# A nanobody against a Janibacter DUF4919 protein

The target is a DUF4919 domain-containing protein from Janibacter, possibly just one domain of it. All structures and binding effects described here are computed rather than measured, and may be mistaken.

Target sequence: MTEAHAQTLRELVTRYLTEQTPANLAALRHAVRSSGSFDPDVDLRGVIPLLEAGRHREALDAVHAKMPGAALNPLAHRLLAAAHEALGDDDAARREATLHTLSVASVLATGDGTQERPWSVLRVADEYDVMRAKGVTPRRQATRTVDGRVVDVHEVVDGPDVWFVLDPA

Starting nanobody: QVQLVESGGGLVQPGGSLRLSCAASGFTVGFADMYWVRQAPGKGPEWLSHMQALGDIAKYTDSVKGRFTISRDNAKNTLYLQMNSLKPDDTAVYYCVALPLSDPRVLYWGQGTQVTVSS

Here is the predicted structure of the unmutated complex.
Amino acid sequence: MTEAHAQTLRELVTRYLTEQTPANLAALRHAVRSSGSFDPDVDLRGVIPLLEAGRHREALDAVHAKMPGAALNPLAHRLLAAAHEALGDDDAARREATLHTLSVASVLATGDGTQERPWSVLRVADEYDVMRAKGVTPRRQATRTVDGRVVDVHEVVDGPDVWFVLDPA
Amino acid sequence: QVQLVESGGGLVQPGGSLRLSCAASGFTVGFADMYWVRQAPGKGPEWLSHMQALGDIAKYTDSVKGRFTISRDNAKNTLYLQMNSLKPDDTAVYYCVALPLSDPRVLYWGQGTQVTVSS
Repeated sequence: MTEAHAQTLRELVTRYLTEQTPANLAALRHAVRSSGSFDPDVDLRGVIPLLEAGRHREALDAVHAKMPGAALNPLAHRLLAAAHEALGDDDAARREATLHTLSVASVLATGDGTQERPWSVLRVADEYDVMRAKGVTPRRQATRTVDGRVVDVHEVVDGPDVWFVLDPA
Repeated sequence: QVQLVESGGGLVQPGGSLRLSCAASGFTVGFADMYWVRQAPGKGPEWLSHMQALGDIAKYTDSVKGRFTISRDNAKNTLYLQMNSLKPDDTAVYYCVALPLSDPRVLYWGQGTQVTVSS
């Protein structure tokens, strides 16, 4: 059940980490979408106050309560890494930092962020996390329909617009 | 309730140094992407430096790389910009800008501090 889904997801994460192909990404994303905890509207910003207050174990618990559905959300892995680092668990912090990097790379591998080759994301929150990782500062978001597909367009500071599409099921 | 207050600007001779401070309230600087941005008269804003949330990674635009250093003091909730080898072209209003992790859709700007590099 939940434990079996978590084991399968860990295997798919390991496979994608080892060999970052479109097929392995698709399998991993399918497993994430199929989990009972998957929420396309996930919002982990409520974890930030816990970390600010030094409530690191509560922060871990709050993020883990969203797993496996929040897998590959870049902010989730950064929050886990920060909490583990503060608790002195350097091995876990390093693992989560690697997963943050993998999460971002997985989105970047789907395109180039242009209208013609938008980046594909599992969740809207991932758009903001990827832009943060790229050093791109969002200014204004608009949702548009292009060729029957719903896309998010971000006007950014000092650069061209950045385009995302939600990954189809 | 987010507030950013810059200080430390002033008049300095070419080749001189200044240290700008940005005192933050309403959020913790370590939990925000923090930037220094300058605007010279008649020009658009130039994004000089970026310090990432939840880490110590700093990036710089080419025009200031090697001369300017961004840093953060979490105990004082303050961001700094150490500016060395100042040139007349560095004359501008300097702004502290924050993008908190808790509110990734809103940029918060300070009021700015004037830096004038002149003989």

Residues are numbered sequentially along each chain, without an antibody numbering scheme.

The starting nanobody uses all three CDR loops. In CDR1, T28 hydrogen-bonds to target E52, F31 rests on target I48, L51 and E52, D33 forms a salt bridge with target R132, and Y35 hydrogen-bonds to target T137. In CDR2, A53 and L54 meet target R78. CDR3 reaches across target R45, I48, Y128, R132 and T137, while framework W47 lies against target V157.

Each mutant is made from, and compared with, the parent sequence, meaning the best design so far.

## Around the target's R78, R45 and R132

What does L54N, in CDR2, do to the starting design?

Result: The mutant is a far better predicted binder, and it becomes the parent sequence. Leucine packs against target R78, whereas asparagine only grazes it, and binder A53 loses its backbone hydrogen bond there. In exchange, binder Y35 packs on target T137, H50 meets target G135, and Q52 hydrogen-bonds to the backbone of target R132. A small, neutral polar residue may let the rest of this face settle.

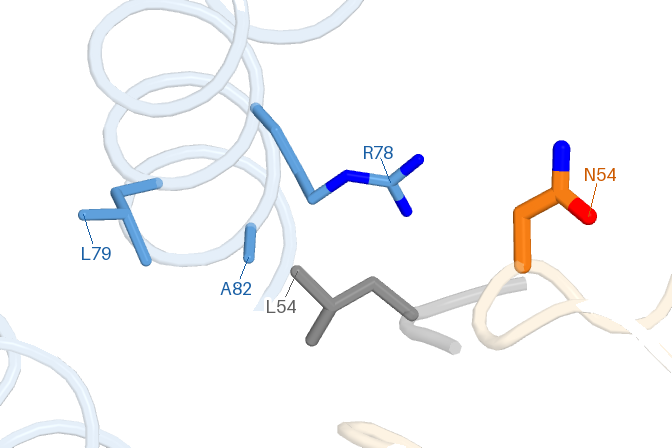
L54N beside target R78, L79 and A82, with the old side chain gray, the new one orange and target residues blue. Dashes in these pictures mark polar contacts in a single prediction; the text counts only contacts that most of the models share.

How does S102V+L107W, in CDR3, fare?

Result: It comes out far behind in the prediction. Serine only brushes target R45 and I48, while valine packs on both and on L75. Tryptophan keeps leucine's contact with target T137. Elsewhere, binder K59 loses its salt bridge to target D158, and L99 its backbone hydrogen bond to target R132. Added hydrophobic bulk may displace these polar contacts, though either substitution could be responsible.

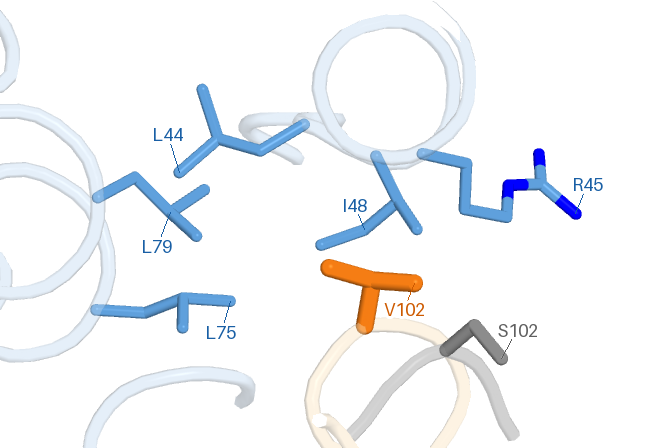
S102V among target L44, R45, I48, L75 and L79.

What follows from D33Y+P104R, spanning CDR1 and CDR3?

Result: This is a much poorer predicted binder, with no reliable placement on the target. In the parent sequence, D33 pairs with target R132 and P104 lies against target R45 and Y128. Tyrosine removes a complementary charge, and arginine replaces a rigid ring with a positive group near target R45. Either could be costly.

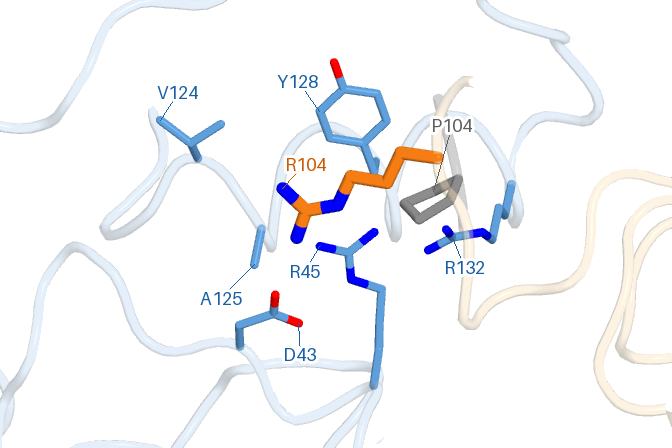
P104R with target R45, V124, A125, Y128 and R132.

What is the effect of N54E in CDR2?

Result: The mutant falls far behind in the prediction. Glutamate packs against target R78, which asparagine hardly reaches, but binder K59 loses its salt bridge to target D158. As with leucine, closer contact with R78 accompanies a poorer outcome, perhaps because it disturbs the fit elsewhere.

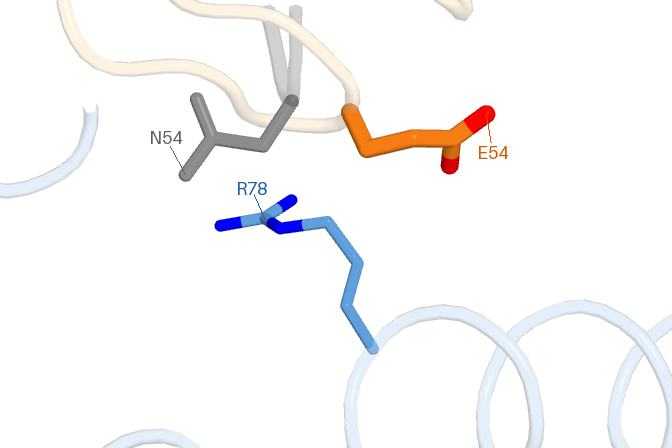
N54E next to target R78.

Where does L99Y+L107V leave CDR3?

Result: It makes a far poorer predicted binder. L99 packs on target P138 and hydrogen-bonds through its backbone to target R132, and L107 lies on target T137. Neither replacement holds a steady contact. The nanobody shifts, bringing its F31 onto target R78 and L79 and breaking the hydrogen bond from its Y35 to target T137. The two leucines may help seat the loop, but their roles cannot be separated here.

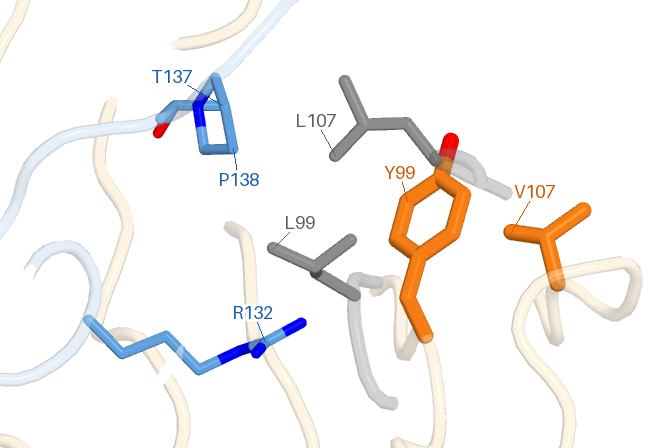
L99Y+L107V with target R132, T137 and P138.

What happens with S102D in CDR3?

Result: The mutant comes out ahead in the prediction and is the new parent sequence. Aspartate packs on target R45 and I48, where serine only brushes them, and neighboring binder L101 gains target L75 and R78. Binder T28 and Q52 each give up a hydrogen bond, and H50 leaves target G135. A negative charge plausibly suits the surroundings of R45, but no salt bridge appears, so the gain may come from how the loop sits.

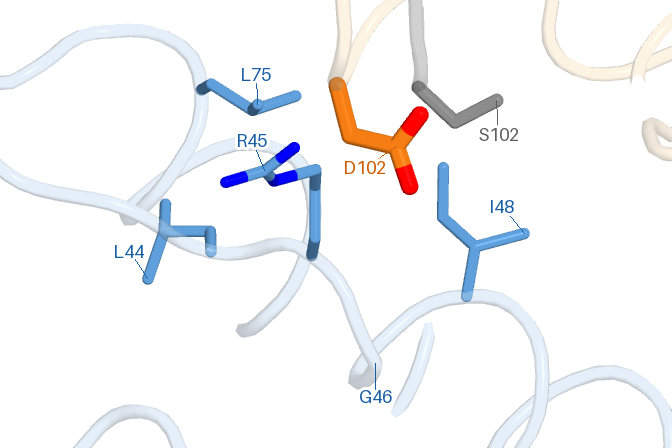
S102D among target L44, R45, G46, I48 and L75.

How does N54E behave with D102 in place?

Result: It is a poorer predicted binder than the parent sequence. This time glutamate turns asparagine's faint touch on target R78 into a salt bridge, and binder A53 regains its backbone hydrogen bond there. However, binder D33 stops packing on target R132. An attractive charge pair may not repay adjustments elsewhere, and N54 stays.

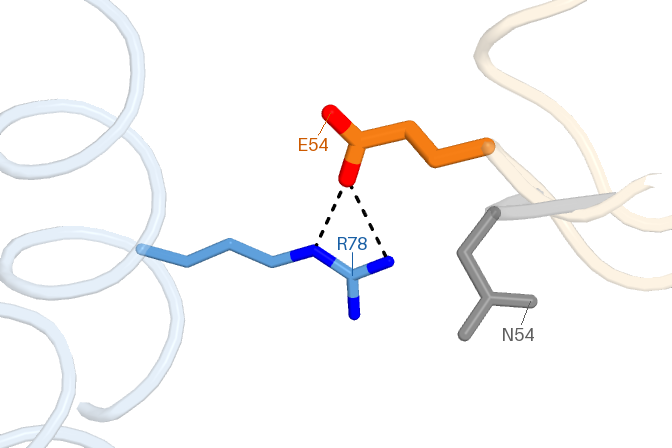
N54E and target R78.

## Around the target's T137, I48 and E52

What does Y35R do in CDR1?

Result: The prediction puts it far behind, and no dependable pose emerges. Tyrosine both packs on target T137 and hydrogen-bonds to it. Arginine can donate hydrogen bonds, but it lacks the ring and brings positive charge toward an arginine-rich target surface, which may explain the loss.

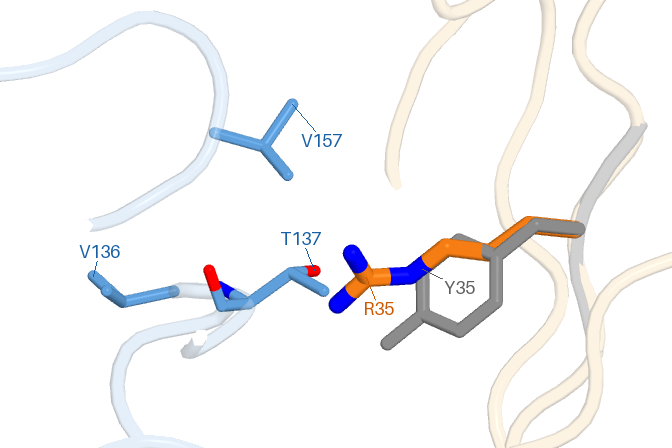
Y35R laid onto the parent sequence's pose, with target V136, T137 and V157.

How does L107A, in CDR3, compare?

Result: The mutant is a poorer predicted binder. Leucine now lies only lightly against target T137, P138 and R139, and alanine makes no lasting contact. Binder D103 gains packing on target R45 without making up the difference. Leucine may support the interface edge or the shape of CDR3 itself.

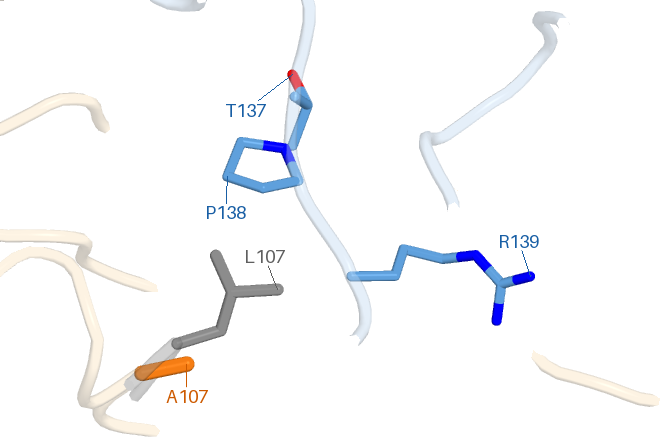
L107A near target T137, P138 and R139.

What comes of D102A in CDR3?

Result: It comes out about level in the prediction, so the parent sequence keeps D102. Alanine still packs on target I48 but lets go of R45. Meanwhile, binder T28, H50 and Q52 recover the contacts they lost with S102D, which may offset that. A negative charge at position 102 therefore seems dispensable in this background.

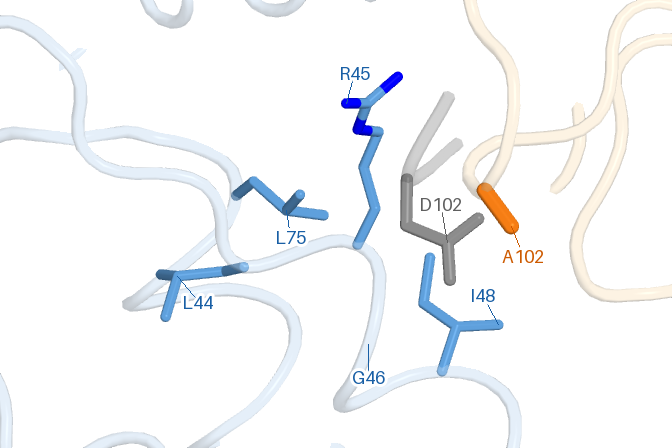
D102A among target L44, R45, G46, I48 and L75.

How does Y35L+L101Y, in CDR1 and CDR3, turn out?

Result: This mutant is a much poorer predicted binder and cannot be placed with confidence. Leucine at 35 lacks the hydroxyl that bonds to target T137. Tyrosine at 101 puts a larger ring where leucine fits against target L75, R78 and R132. The lost hydrogen bond, crowding or both could be at fault.

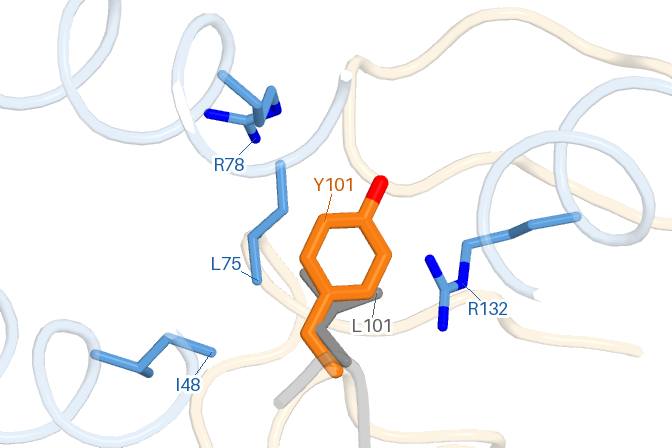
L101Y with target I48, L75, R78 and R132.

What does L107I do in CDR3?

Result: It lands far behind in the prediction. Isoleucine packs on target R139, replacing leucine's light contacts with target T137, P138 and R139, while binder F31 loses its packing on target E52. These changes hardly explain so large a drop. Branching next to the backbone may alter the loop, since the two side chains are otherwise alike.

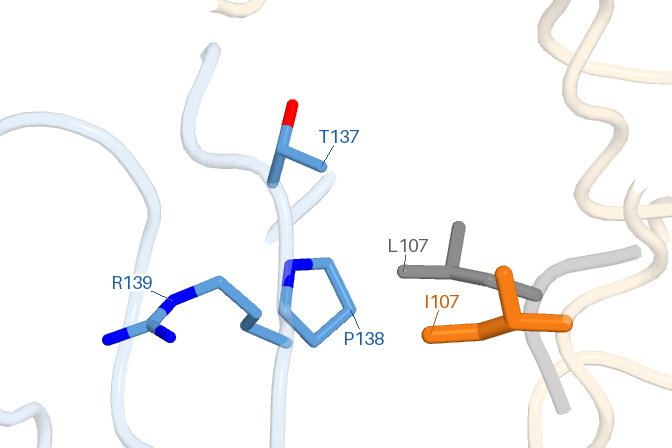
L107I near target T137, P138 and R139.

What about T28Y+P100Q, in CDR1 and CDR3?

Result: The pair gives a far poorer predicted binder with no trustworthy pose. T28 packs against and hydrogen-bonds to target E52, and tyrosine would carry its hydroxyl much farther out. P100 only skims target R132, but its ring may hold CDR3 in shape. Neither substitution can be singled out.

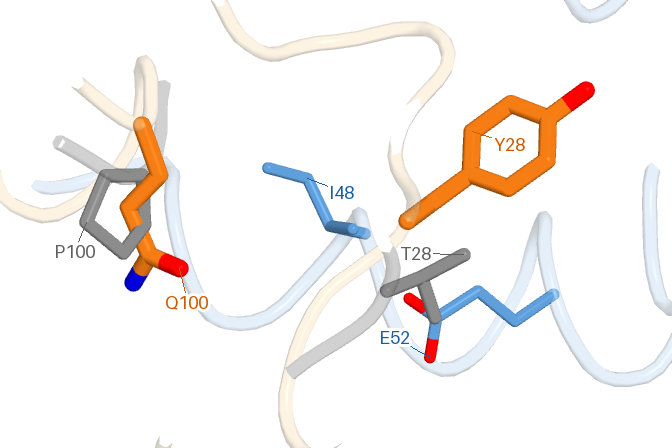
T28Y+P100Q with target I48 and E52.

## Around the target's R45, R132 and Y128

How does D102S+R105M, in CDR3, fare?

Result: The mutant comes out well behind in the prediction, and its position on the target is uncertain. In the parent sequence, D102 packs on target R45 and I48, and R105 on target Y128. Serine restores a residue already predicted to be less favorable, and methionine keeps a long side chain without arginine's charge or hydrogen-bond donors. Both may contribute.

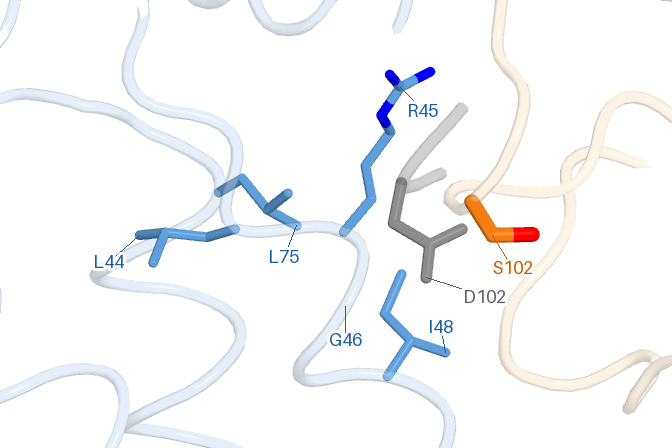
D102S among target L44, R45, G46, I48 and L75.

What is the effect of D33E in CDR1?

Result: It is a far poorer predicted binder, for which no convincing pose is found. Aspartate packs on target R132 and forms a salt bridge with it. Glutamate has the same charge and one more methylene group, so this site appears to depend on reach as well as charge.

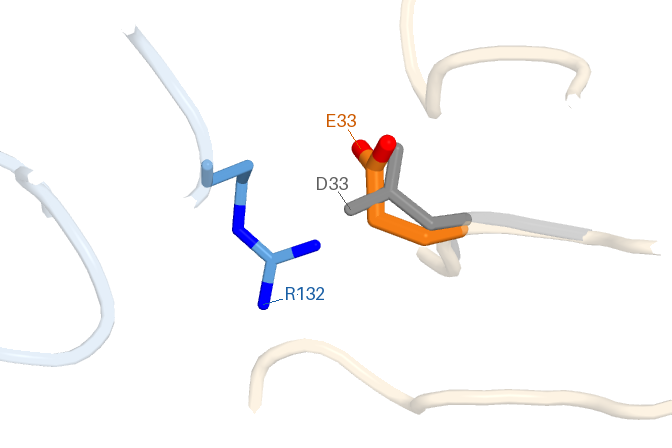
D33E laid onto the parent sequence's pose, with target R132.

What follows from G55S+L99R, in CDR2 and CDR3?

Result: The mutant is a better predicted binder and takes over as the parent sequence. Neither glycine nor serine at 55 steadily touches the target. At 99, leucine packs on target P138, whereas arginine lies against target Y128 and hydrogen-bonds to the backbone of P138. Binder W47 gains target T137 and R139, and Q52 regains its bond to target R132. Binder D33 and R105 lose some packing, and Y35 loses its hydrogen bond. The contacts point toward R99, but this mutant alone cannot assign credit.

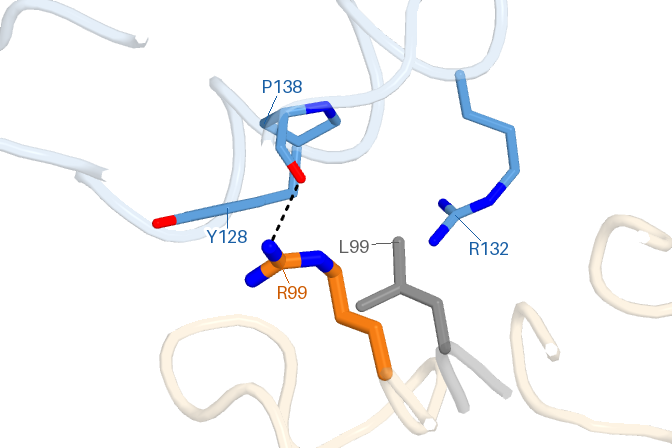
L99R with target Y128, R132 and P138.

What does R99L do with S55 retained?

Result: The mutant drops far behind in the prediction. Leucine returns to packing on target P138, with a backbone hydrogen bond to target R132, but lacks arginine's links to Y128 and the P138 backbone. Several older contacts return, while binder W47, L101 and P104 lose target R139, L75 and A125, respectively. This isolates R99 as important, probably because its long stem can pack while its tip donates a hydrogen bond.

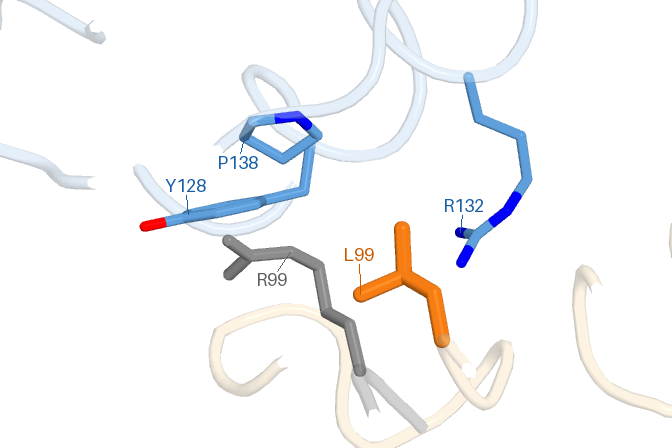
R99L with target Y128, R132 and P138.

How does D102S behave alongside R99?

Result: It is a much poorer predicted binder. Serine packs on target R45 but gives up aspartate's contact with target I48. Nearby, binder D103 leaves target R45 and P104 leaves target A125, although F31, D33 and R105 gain packing. Aspartate and the earlier alanine both pack on I48, so that contact may help seat CDR3, though valine shows it does not guarantee a good outcome when position 107 also changes.

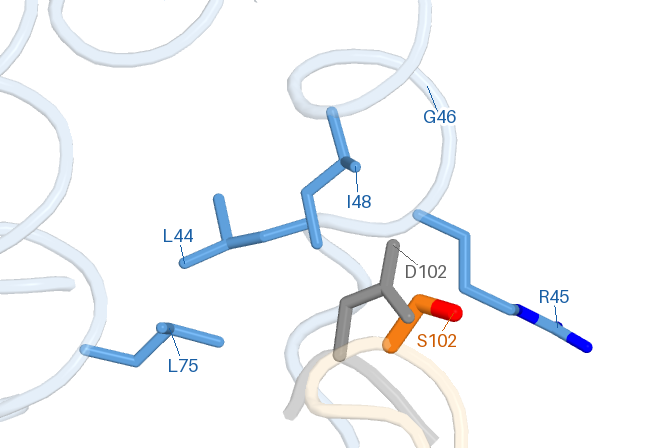
D102S among target L44, R45, G46, I48 and L75.

## What the target wants from a binder

The best design overall carries L54N+G55S+L99R+S102D. It is a far better predicted binder than the starting nanobody, and its interface is modelled with confidence.

Final nanobody: QVQLVESGGGLVQPGGSLRLSCAASGFTVGFADMYWVRQAPGKGPEWLSHMQANSDIAKYTDSVKGRFTISRDNAKNTLYLQMNSLKPDDTAVYYCVARPLDDPRVLYWGQGTQVTVSS

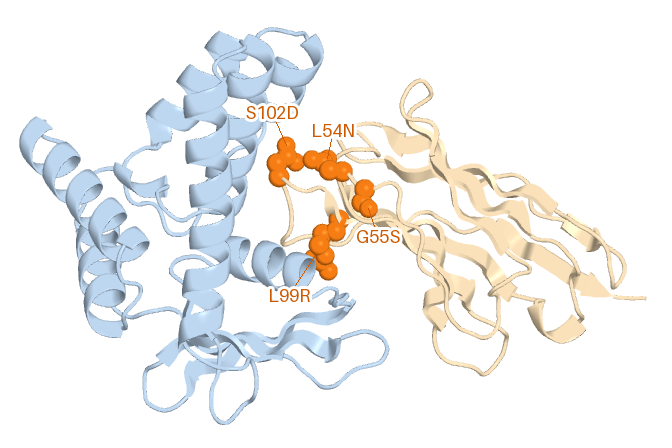
The whole final complex, with the target pale blue, the binder pale orange and side chains that differ from the start as orange spheres.

In CDR1, the predictions favor a short acid, D33, opposite target R132, and an aromatic Y35 against target T137. Binder T28 and F31 cover target E52 and I48, and framework W47 spans target T137, R139 and V157. In CDR2, they favor a small, neutral N54, with Q52 bonding to the backbone of target R132. S55 has no demonstrated benefit of its own.

In CDR3, they favor arginine at 99, reaching target Y128 and the P138 backbone, and aspartate at 102 against target R45 and I48. Alanine does about as well at 102 in the one background tried. Binder L101 packs on target L75, P104 on target A125 and Y128, and R105 forms a salt bridge with target D41, though none of these three is changed alone. Leucine is preferred at 107 despite its slight contact.

The predictions argue against glutamate at 33 or 54, arginine at 35, leucine at 99, serine at 102, and alanine or isoleucine at 107. Every paired substitution that introduces a large aromatic residue also fares poorly. Although the target presents several arginines, adding an acid is not enough: the predictions favor side chains whose length and shape preserve the fit of the neighboring loops.